# Fitting a helical minibinder to an AraC-family regulator

The target, from an AraC-family transcriptional regulator of Gammaproteobacteria: MASFQANLLNQKIYAPYKIAALLDTVAEQDISAEKVLRGLGLNQAALTDPATLVSIKQYVDACTNVIEAGANLSTPFETATRLHLTAYGMYGYALLTSPTMRDYFNFGVKYHPLATPTLYMTWRETDESAVFEFKETYSYIKSIKTRNFLIQQQMAQNITHIRDAAGSSLFPIKALLSYPGKDVEQIHEKHLLCDCYFNQDVNEIHYPKQILDQSPLLGNQLSIKLLQETCNQLLGRTKMSSGITGEVYQILLMSPNSFPTMEAVANLLCITTRTLRRKLDAELTSYREILDDARCTLATEYLLVTKMSTEDIAARLGFSDSANFRRAFKRWTGKTPHQVRDESQQN

The starting binder, 89 residues long: SFTPQEELDELETQSEKIYNYFLARDQGEMYKRQFDIFIMAPKLVLEGLEELLRNPEATPEQRRRIRAAIRRARRYIREYERARRRSGR

A model of the two together, with the target as the first chain:
């Protein structure tokens, strides 16, 4: 169990954009790139190479390095002002072009694993607000200073992104922070652009509910299906690398002949079934959805790499008959098993 | 689903929105990676316009409008690519 979490944290699948922004932020504070990059296995030139990929751990360690080097208290907030949606590829484009901000909120939470997630993000609607909540995901982070830095950076980045999409005249209503505010209340209010409340049970940013009906500046209806499909493909790769969803997915892919029950998976993860369900719900998914994704992935591999019949594939994946498998596969992919196999031989 | 006229209107509008959004940015402060969205997104719009041009049901007036939109989109893409090359970040 611990090895799965460590592997997800260490996967180099993200662009180095956050590290580059951190470097630029602290350059004016006489903190050298060498100090920031200490122990990361990166040099400054690598950060401009389009082929460079980094892990969440490398970013967290860079944040720890700047804290240890004496970075001022504005650093996580100022770094966040550089972290625009335009640097986040298809994730950023999909958010910028969402038909409404409600679509933005739904998409942003669903596909957040594509955006170097140091915290788990959810959202909810209340009578007066649209609320993002930020939850800790990695037990690796033992330093309270690093933890608070990451909360500050992620919450400030959420504001930068919302304003990138909806316009710079948008302000949050309030922010709730899980840590003490002694001597830092004013710097938080300056950078989060709202009243801030400390020593709360949560980390949240509240936006006016009316935002949900607005369209982003680049909003359009035409591209939503294509962008969702593309981000689903990217998310499939990221699901293997992050969160409780990724851990479940990896277990299922390693057990193709007899998928474990949700209870068996919870036992492998050293948590209760209730805790597993709650964690999956918080990541906006379910055990059944992850199982269906794993079945789709394995079915596609069997079709492309083997000569197994659809009947044999259906049995292997735990379907009662091949008709049920064919319906499910077409629902998942938009194509029949025959079409997928036939197209692969012609291309 | 969109009619061919609705699709044309939406693609033209999106091309112009992307360009105006780009012009509103401080390009001197942008990282090279930030320009990738301005290169990627208009290419999707351009692909949509080119597919619409191949629609046999498009009228001659619609074809002229689509061709004009394609020329504008290509011009914008060249501007985005030039700006990216000039970026020092």
């Amino acid at each position: 169990m611990a090895s799965f979490q460590a592997n997800l944290l260490n996967q180099k699948i993200y662009a180095p954009y956050k590290i580059a922004a951190l470097l630029d932020t602290v350059a004016e504070q006489d903190i050298s790139a060498e100090k920031v990059l200490r122990g990361l296995g990166l040099n400054q030139a690598a950060l401009t190479d389009p082929a460079t990929l980094v892990s969440i751990k490398q970013y967290v360690d860079a944040c720890t390095n700047v804290i240890e080097a004496g970075a001022n208290l504005s650093t996580p907030f100022e770094t966040a002002t550089r972290l625009h949606l335009t640097a986040y590829g298809m994730y950023g484009y999909a958010l910028l072009t969402s038909p409404t901000m409600r679509d933005y909120f739904n998409f942003g939470v669903k596909y957040h694993p594509l955006a170097t997630p140091t915290l788990y993000m959810t959202w909810r609607e209340t009578d007066e607000s649209a609320v993002f909540e930020f939850k800790e995901t990695y037990s690796y982070i033992k330093s309270i200073k690093t933890r608070n830095f990451l909360i500050q950076q992620q919450m400030a980045q959420n504001i930068t992104h919302i304003r990138d999409a909806a316009g710079s005249s948008l302000f949050p209503i309030k922010a709730l922070l899980s840590y003490p505010g002694k001597d830092v209340e004013q710097i938080h209010e300056k950078h989060l652009l709202c009243d801030c409340y400390f020593n709360q049970d949560v980390n949240e940013i509240h936006y006016p509910k009316q935002i949900l009906d607005q369209s982003p500046l680049l909003g359009n209806q035409l591209s939503i299906k294509l962008l969702q499909e593309t981000c689903n493909q990217l998310l499939g790769r990221t699901k293997m690398s992050s969160g409780i969803t990724g851990e479940v997915y990896q277990i299922l892919l390693m057990s193709p002949n007899s998928f474990p029950t949700m209870e068996a998976v919870a036992n492998l993860l050293c948590i209760t079934t209730r805790t597993l369900r709650r964690k999956l719900d918080a990541e906006l998914t379910s055990y059944r959805e992850i199982l269906d994704d794993a079945r789709c992935t394995l079915a596609t591999e069997y079709l492309l790499v083997t000569k197994m019949s659809t009947e044999d594939i259906a049995a292997r994946l735990g379907f009662s008959d091949s008709a049920n498998f064919r319906r499910a596969f077409k629902r998942w992919t938009g194509k029949t098993p025959h079409q997928v196999r036939d197209e692969s031989q012609q291309n | 689903s969109f009619t061919p006229q609705e699709e044309l209107d939406e693609l033209e509008t999106q091309s112009e929105k992307i360009y105006n959004y780009f012009l509103a940015r401080d390009q001197g402060e942008m990282y090279k990676r930030q320009f990738d969205i301005f290169i990627m997104a208009p290419k999707l719009v351009l692909e949509g316009l080119e597919e619409l041009l191949r629609n046999p049901e498009a009228t001659p007036e619609q074809r002229r409008r689509i061709r004009a939109a394609i020329r504008r989109a290509r011009r914008y893409i060249r501007e985005y690519e030039r700006a990216r090359r000039r970026s020092g970040r």

The site has three parts. Binder helix 1 follows a target loop running from Leu217 to Leu222. Binder helix 2 covers a largely nonpolar patch formed by target Thr86, Ala87, Met90 and Tyr93. Two binder loop residues, Tyr31 and Arg89, reach target Asp24.

All structures and outcomes here come from computation, not from measurement. Each candidate is made from the current lead, initially the starting binder, and compared with it.

## Contacts along the target loop and beyond

F2V+L44V appears to impair predicted binding severely. In the lead, binder Phe2 rests on target Leu222 and binder Leu44 on target Tyr93. Valine is also nonpolar but may be too short to reach these partners. The candidate has no reliable bound model, and either mutation could be responsible.

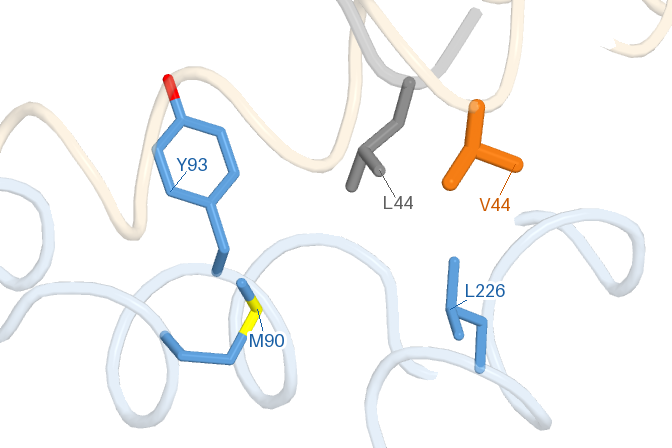
L44V beside target Met90, Tyr93 and Leu226, with the old side chain gray, the new one orange and target residues blue. Only one of the repeated predictions is pictured each time, with dashes for its possible hydrogen bonds; the text counts only contacts that most of the models share.

Carrying E10D+I18L+F38Q, the binder is predicted to bind far less readily. In the lead, binder Glu10 hydrogen-bonds to the backbone of target Gln221, Ile18 grazes target Leu218, and Phe38 lies against target Thr86. A shorter acid or the loss of a ring could weaken these contacts, but the candidate cannot be placed with confidence.

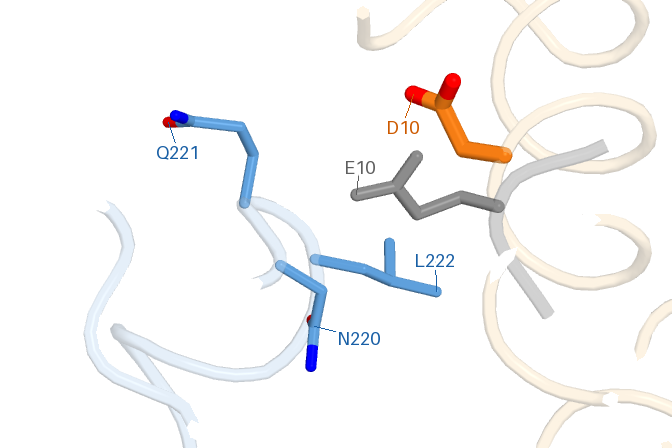
E10D, overlaid on the lead's pose, near target Asn220, Gln221 and Leu222.

When F2Y+K17T+Y31F is applied, modelled binding weakens sharply, leaving no dependable pose. Phe31 lacks the hydroxyl with which binder Tyr31 bonds to target Asp24. Thr17 probably cannot reach the backbone of target Gly219 as lysine does, and Tyr2 brings a polar group toward target Leu222. Even conservative-looking mutations can be costly together.

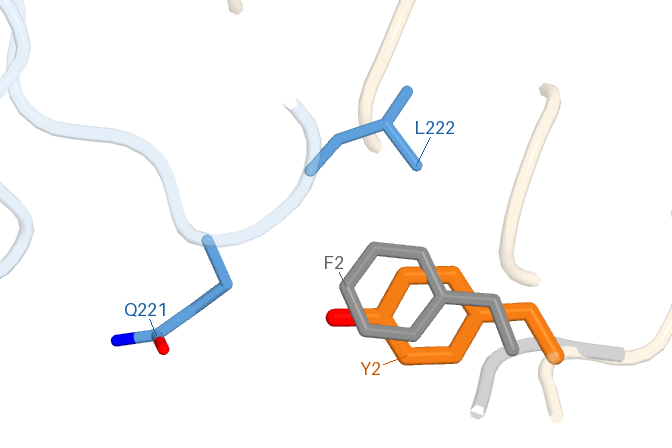
F2Y, overlaid on the lead's pose, beside target Gln221 and Leu222.

## Helix 2 and the patch from Thr86 to Tyr93

In the presence of M40F+E47Q, predicted binding appears enhanced. Binder Met40 touches only target Met90, whereas Phe40 also meets Tyr93. Binder position 47 makes no lasting contact in either form, so the added packing is the likelier cause, although it is not tested alone. This candidate becomes the current lead.

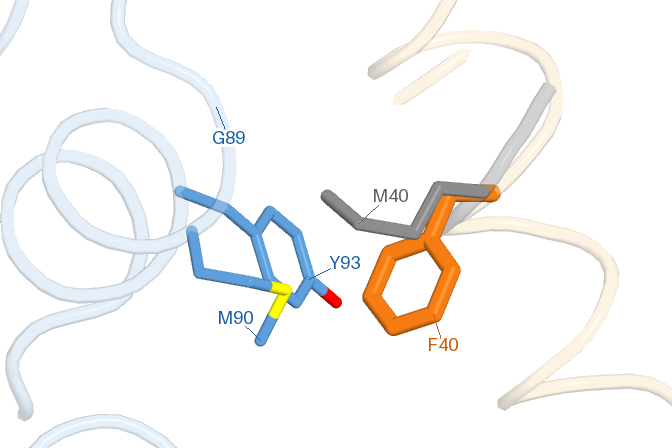
M40F with target Gly89, Met90 and Tyr93.

Computed binding after K17F+I37Y+R89K is far worse than that of the current lead. Binder Lys17 gives up its hydrogen-bonding amine. Ile37, which sits against target Thr86 and Tyr93, becomes larger and more polar, while Arg89, salt-bridged to target Asp24, keeps its charge but changes shape. Without a trustworthy pose, the cause remains open.

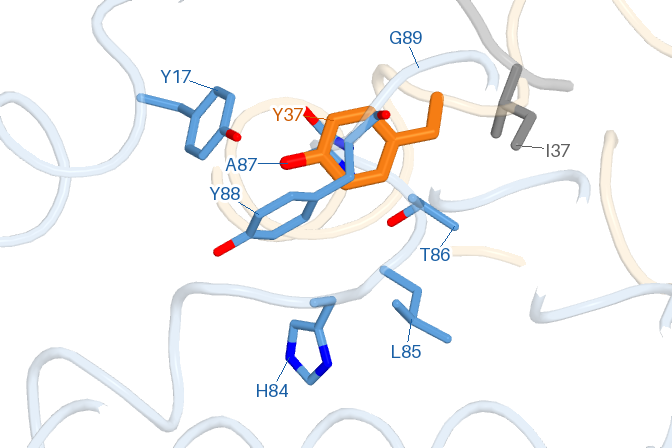
I37Y, overlaid on the lead's pose, near target Tyr17 and His84 through Gly89.

Predicted binding under Q34E is improved. Binder Glu34 keeps glutamine's hydrogen bond to target Thr86 and its packing against Thr86 and Ala87, so its own contacts do not explain the gain. Elsewhere, binder Arg25 now lies against target His84 and bonds to Thr86, while binder Leu44 leaves target Tyr93. The new negative charge may help position Arg25. Q34E joins the current lead.

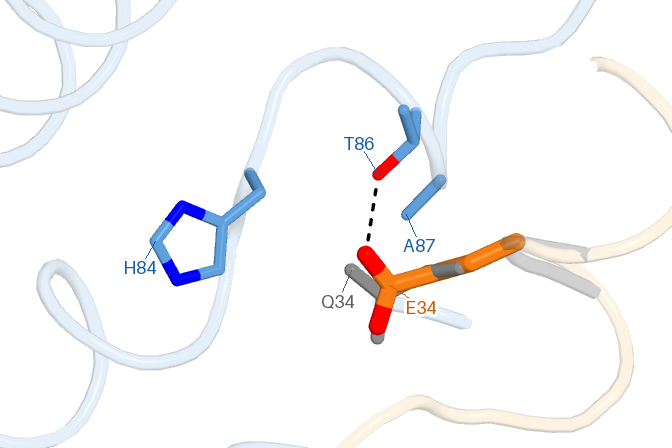
Q34E with target His84, Thr86 and Ala87.

E34L+R89W appears to impair modelled binding greatly, and no convincing complex forms. Leucine at binder position 34 cannot keep the side-chain hydrogen bond to target Thr86, and tryptophan at 89 cannot form a salt bridge with target Asp24. Either lost polar pairing could account for the result.

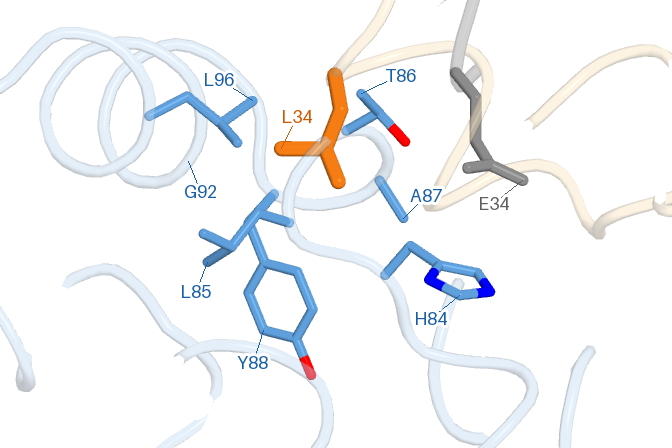
E34L, overlaid on the lead's pose, among target residues including His84, Thr86 and Ala87.

With E51R, the binder is expected to bind about as before. Neither side chain at binder position 51 holds a steady contact with the target, which probably explains why reversing the charge is tolerated. Binder Leu44 returns to target Tyr93 without evident benefit, and the mutation is not kept.

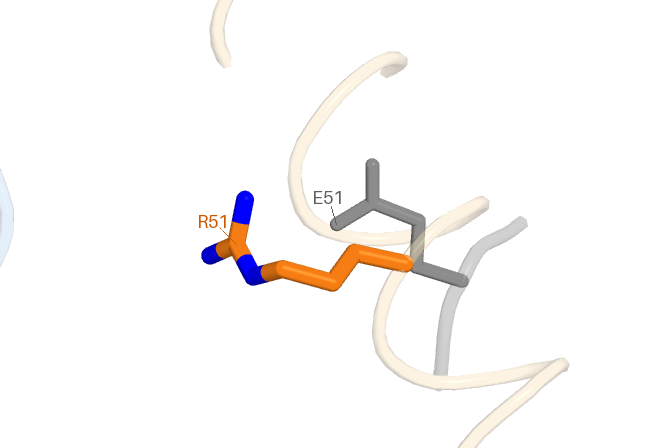
E51R, with no target residue near enough to draw.

## Around target Thr86, Ala87 and Leu96

When Y21I+R25N is applied, predicted binding weakens greatly. In the lead, binder Tyr21 nestles against target Leu96, Leu217 and Leu218 and bonds to the backbone of Asp164, while binder Arg25 reaches target His84 and Thr86. Both replacements are shorter and plausibly fall short of these partners, though the candidate's pose is too uncertain to confirm this.

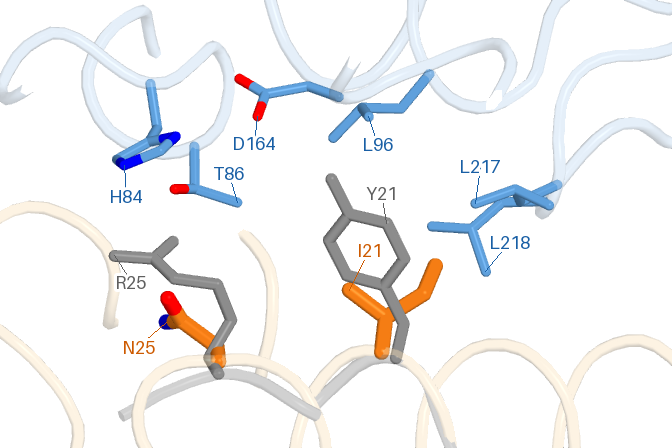
Y21I+R25N, overlaid on the lead's pose, with target His84, Thr86, Leu96, Asp164, Leu217 and Leu218.

In the presence of I37F+F40M+Q47E, computed binding appears enhanced. Binder Phe37 retains isoleucine's contacts with target Thr86 and Tyr93 and extends to Leu96. The other two mutations restore the starting residues, costing position 40 its contact with target Tyr93.

Contacts change on helix 1 too: binder Glu10 gains target Asn220 and closer contact with Gln221, and binder Ile18 takes over from Lys17 against target Leu218. Fuller packing by Phe37 is a reasonable explanation, but its effect is not isolated. All three mutations pass into the current lead.

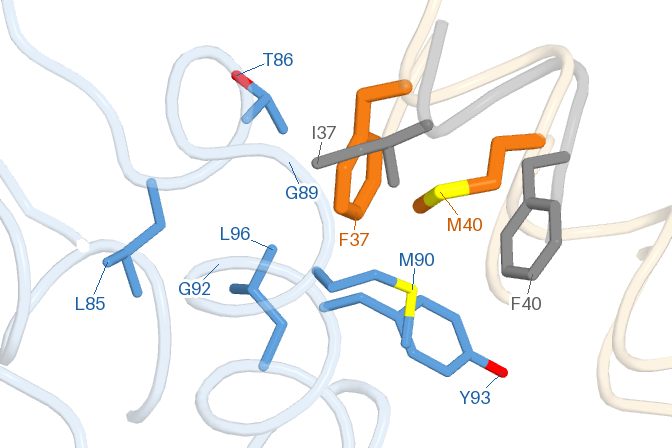
I37F+F40M among target residues including Thr86, Met90, Tyr93 and Leu96.

Predicted binding after F37R is far worse than that of the current lead. Binder Arg37 touches target Ala87 in place of Thr86, Tyr93 and Leu96. The binder shifts, and its Tyr21 loses target Asp164 and Leu217. This single mutation suggests that the largely nonpolar patch cannot repay the cost of taking a charged group out of water.

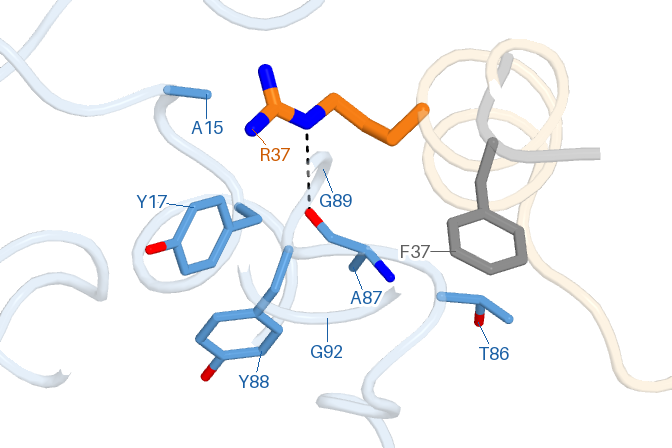
F37R among target residues including Tyr17, Thr86 and Ala87.

Modelled binding under E7K+R33F is roughly preserved. Binder Lys7 leans on target Leu222 as glutamate does, suggesting that the sign of the charge matters little there. Binder Phe33 keeps arginine's packing against target Tyr17 and Ala87, but loses Ala15 and the bond to the Ala87 backbone.

Binder Tyr21 also loses its bond to target Asp164. New packing, of Tyr21 on target Leu96 and Phe37 on target Gly89, may offset such losses. The current lead is unchanged.

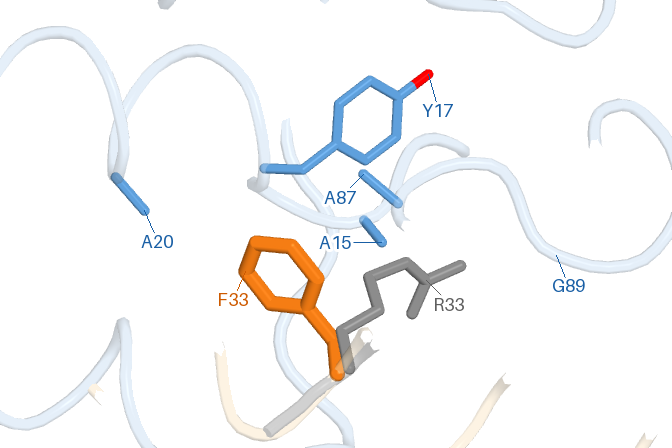
R33F among target residues including Ala15, Tyr17 and Ala87.

## Helix 1 and its neighbours on helix 2

Y21L appears to impair predicted binding. Binder Leu21 still touches target Leu218 but loses Leu217 and the Asp164 backbone bond. Farther along the helix, binder Glu10 loses its bonds to target Asn220 and Gln221. Because the previous candidate tolerates losing the Asp164 bond, tyrosine's value probably lies at least partly in its ring.

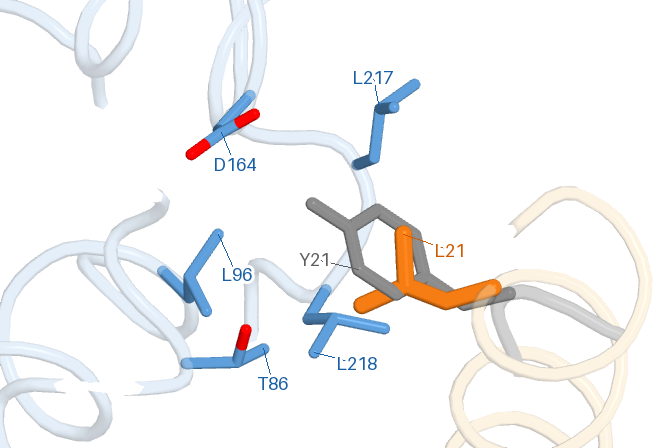
Y21L with target Thr86, Leu96, Asp164, Leu217 and Leu218.

Carrying F2N+E7V+E34Y, the binder is expected to bind far less readily. Binder Phe2 and Glu7 both touch target Leu222 in the lead, and their smaller replacements may cover it poorly. Tyr34 puts a bulky ring where glutamate bonds to target Thr86. No reliable pose is available to separate these possibilities.

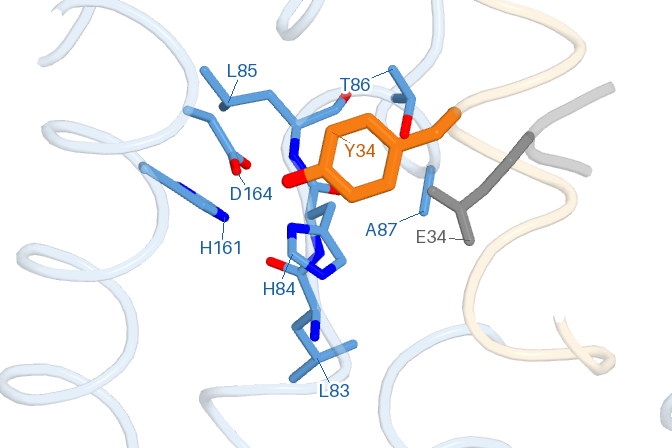
E34Y, overlaid on the lead's pose, among target residues including His84, Thr86 and Asp164.

When E10D+M40F is applied, computed binding weakens. Binder Asp10 bonds to target Asn220 and Ser223 but no longer to Gln221, and binder Glu7 and Leu11 both lose target Leu222. Binder Phe40 meets target Tyr93 and Leu304 instead of Met90. Since M40F is part of an earlier improvement, the shorter acid is the likelier cause, although Phe40 may fit differently alongside Phe37. Neither mutation is kept.

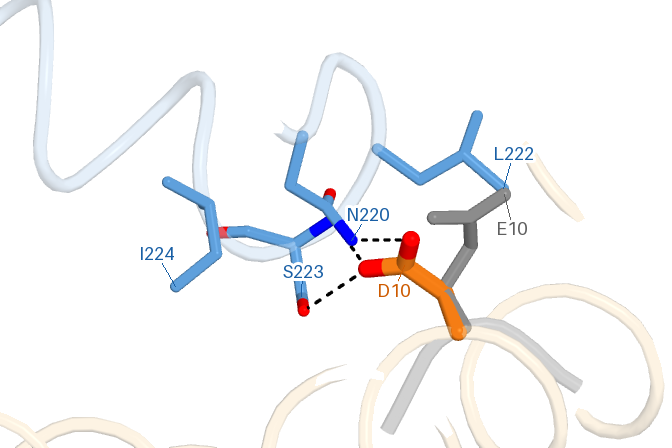
E10D, with the lead overlaid on the candidate's pose, near target Asn220, Leu222, Ser223 and Ile224.

## The whole interface

The best design overall: SFTPQEELDELETQSEKIYNYFLARDQGEMYKREFDFFIMAPKLVLEGLEELLRNPEATPEQRRRIRAAIRRARRYIREYERARRRSGR

It differs from the start by Q34E+I37F. Its predicted binding is far better, and its interface is modelled with confidence.

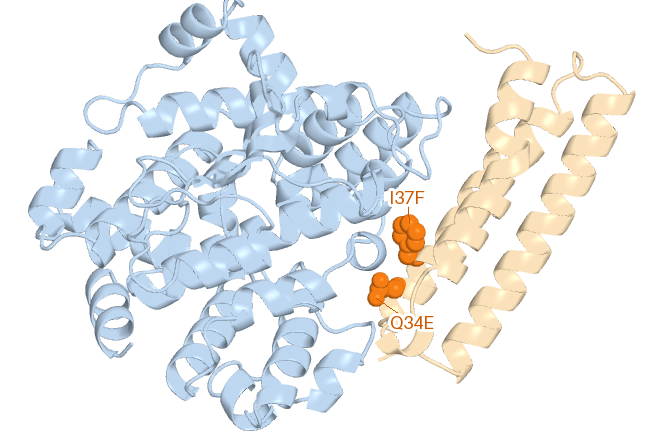
The final complex, target pale blue and binder pale orange, with the Q34E and I37F side chains as orange spheres.

On binder helix 2, the predictions favor a nonpolar residue at position 37, with phenylalanine spanning target Thr86, Tyr93 and Leu96 in the best design. Binder Phe38, Met40, Ala41 and Leu44 complete that face. At position 34 they favor glutamate over glutamine, bonding to target Thr86 alongside binder Arg25.

On helix 1, they favor tyrosine at 21 against target Leu217 and Leu218 and, less certainly, the reach of glutamate at 10. Binder Phe2 and Leu11 cover target Leu222, while binder Tyr31 and Arg89 supply polar partners for target Asp24, though none of these four is tested alone. Binder positions 7, 33 and 51 tolerate the replacements tried.

The clearest choices to avoid are arginine at 37 and leucine at 21. Leucine or tyrosine at 34, tyrosine at 37, and smaller side chains at 2, 10 and 44 also accompany weaker predicted binding, but are seen only in combination with other mutations.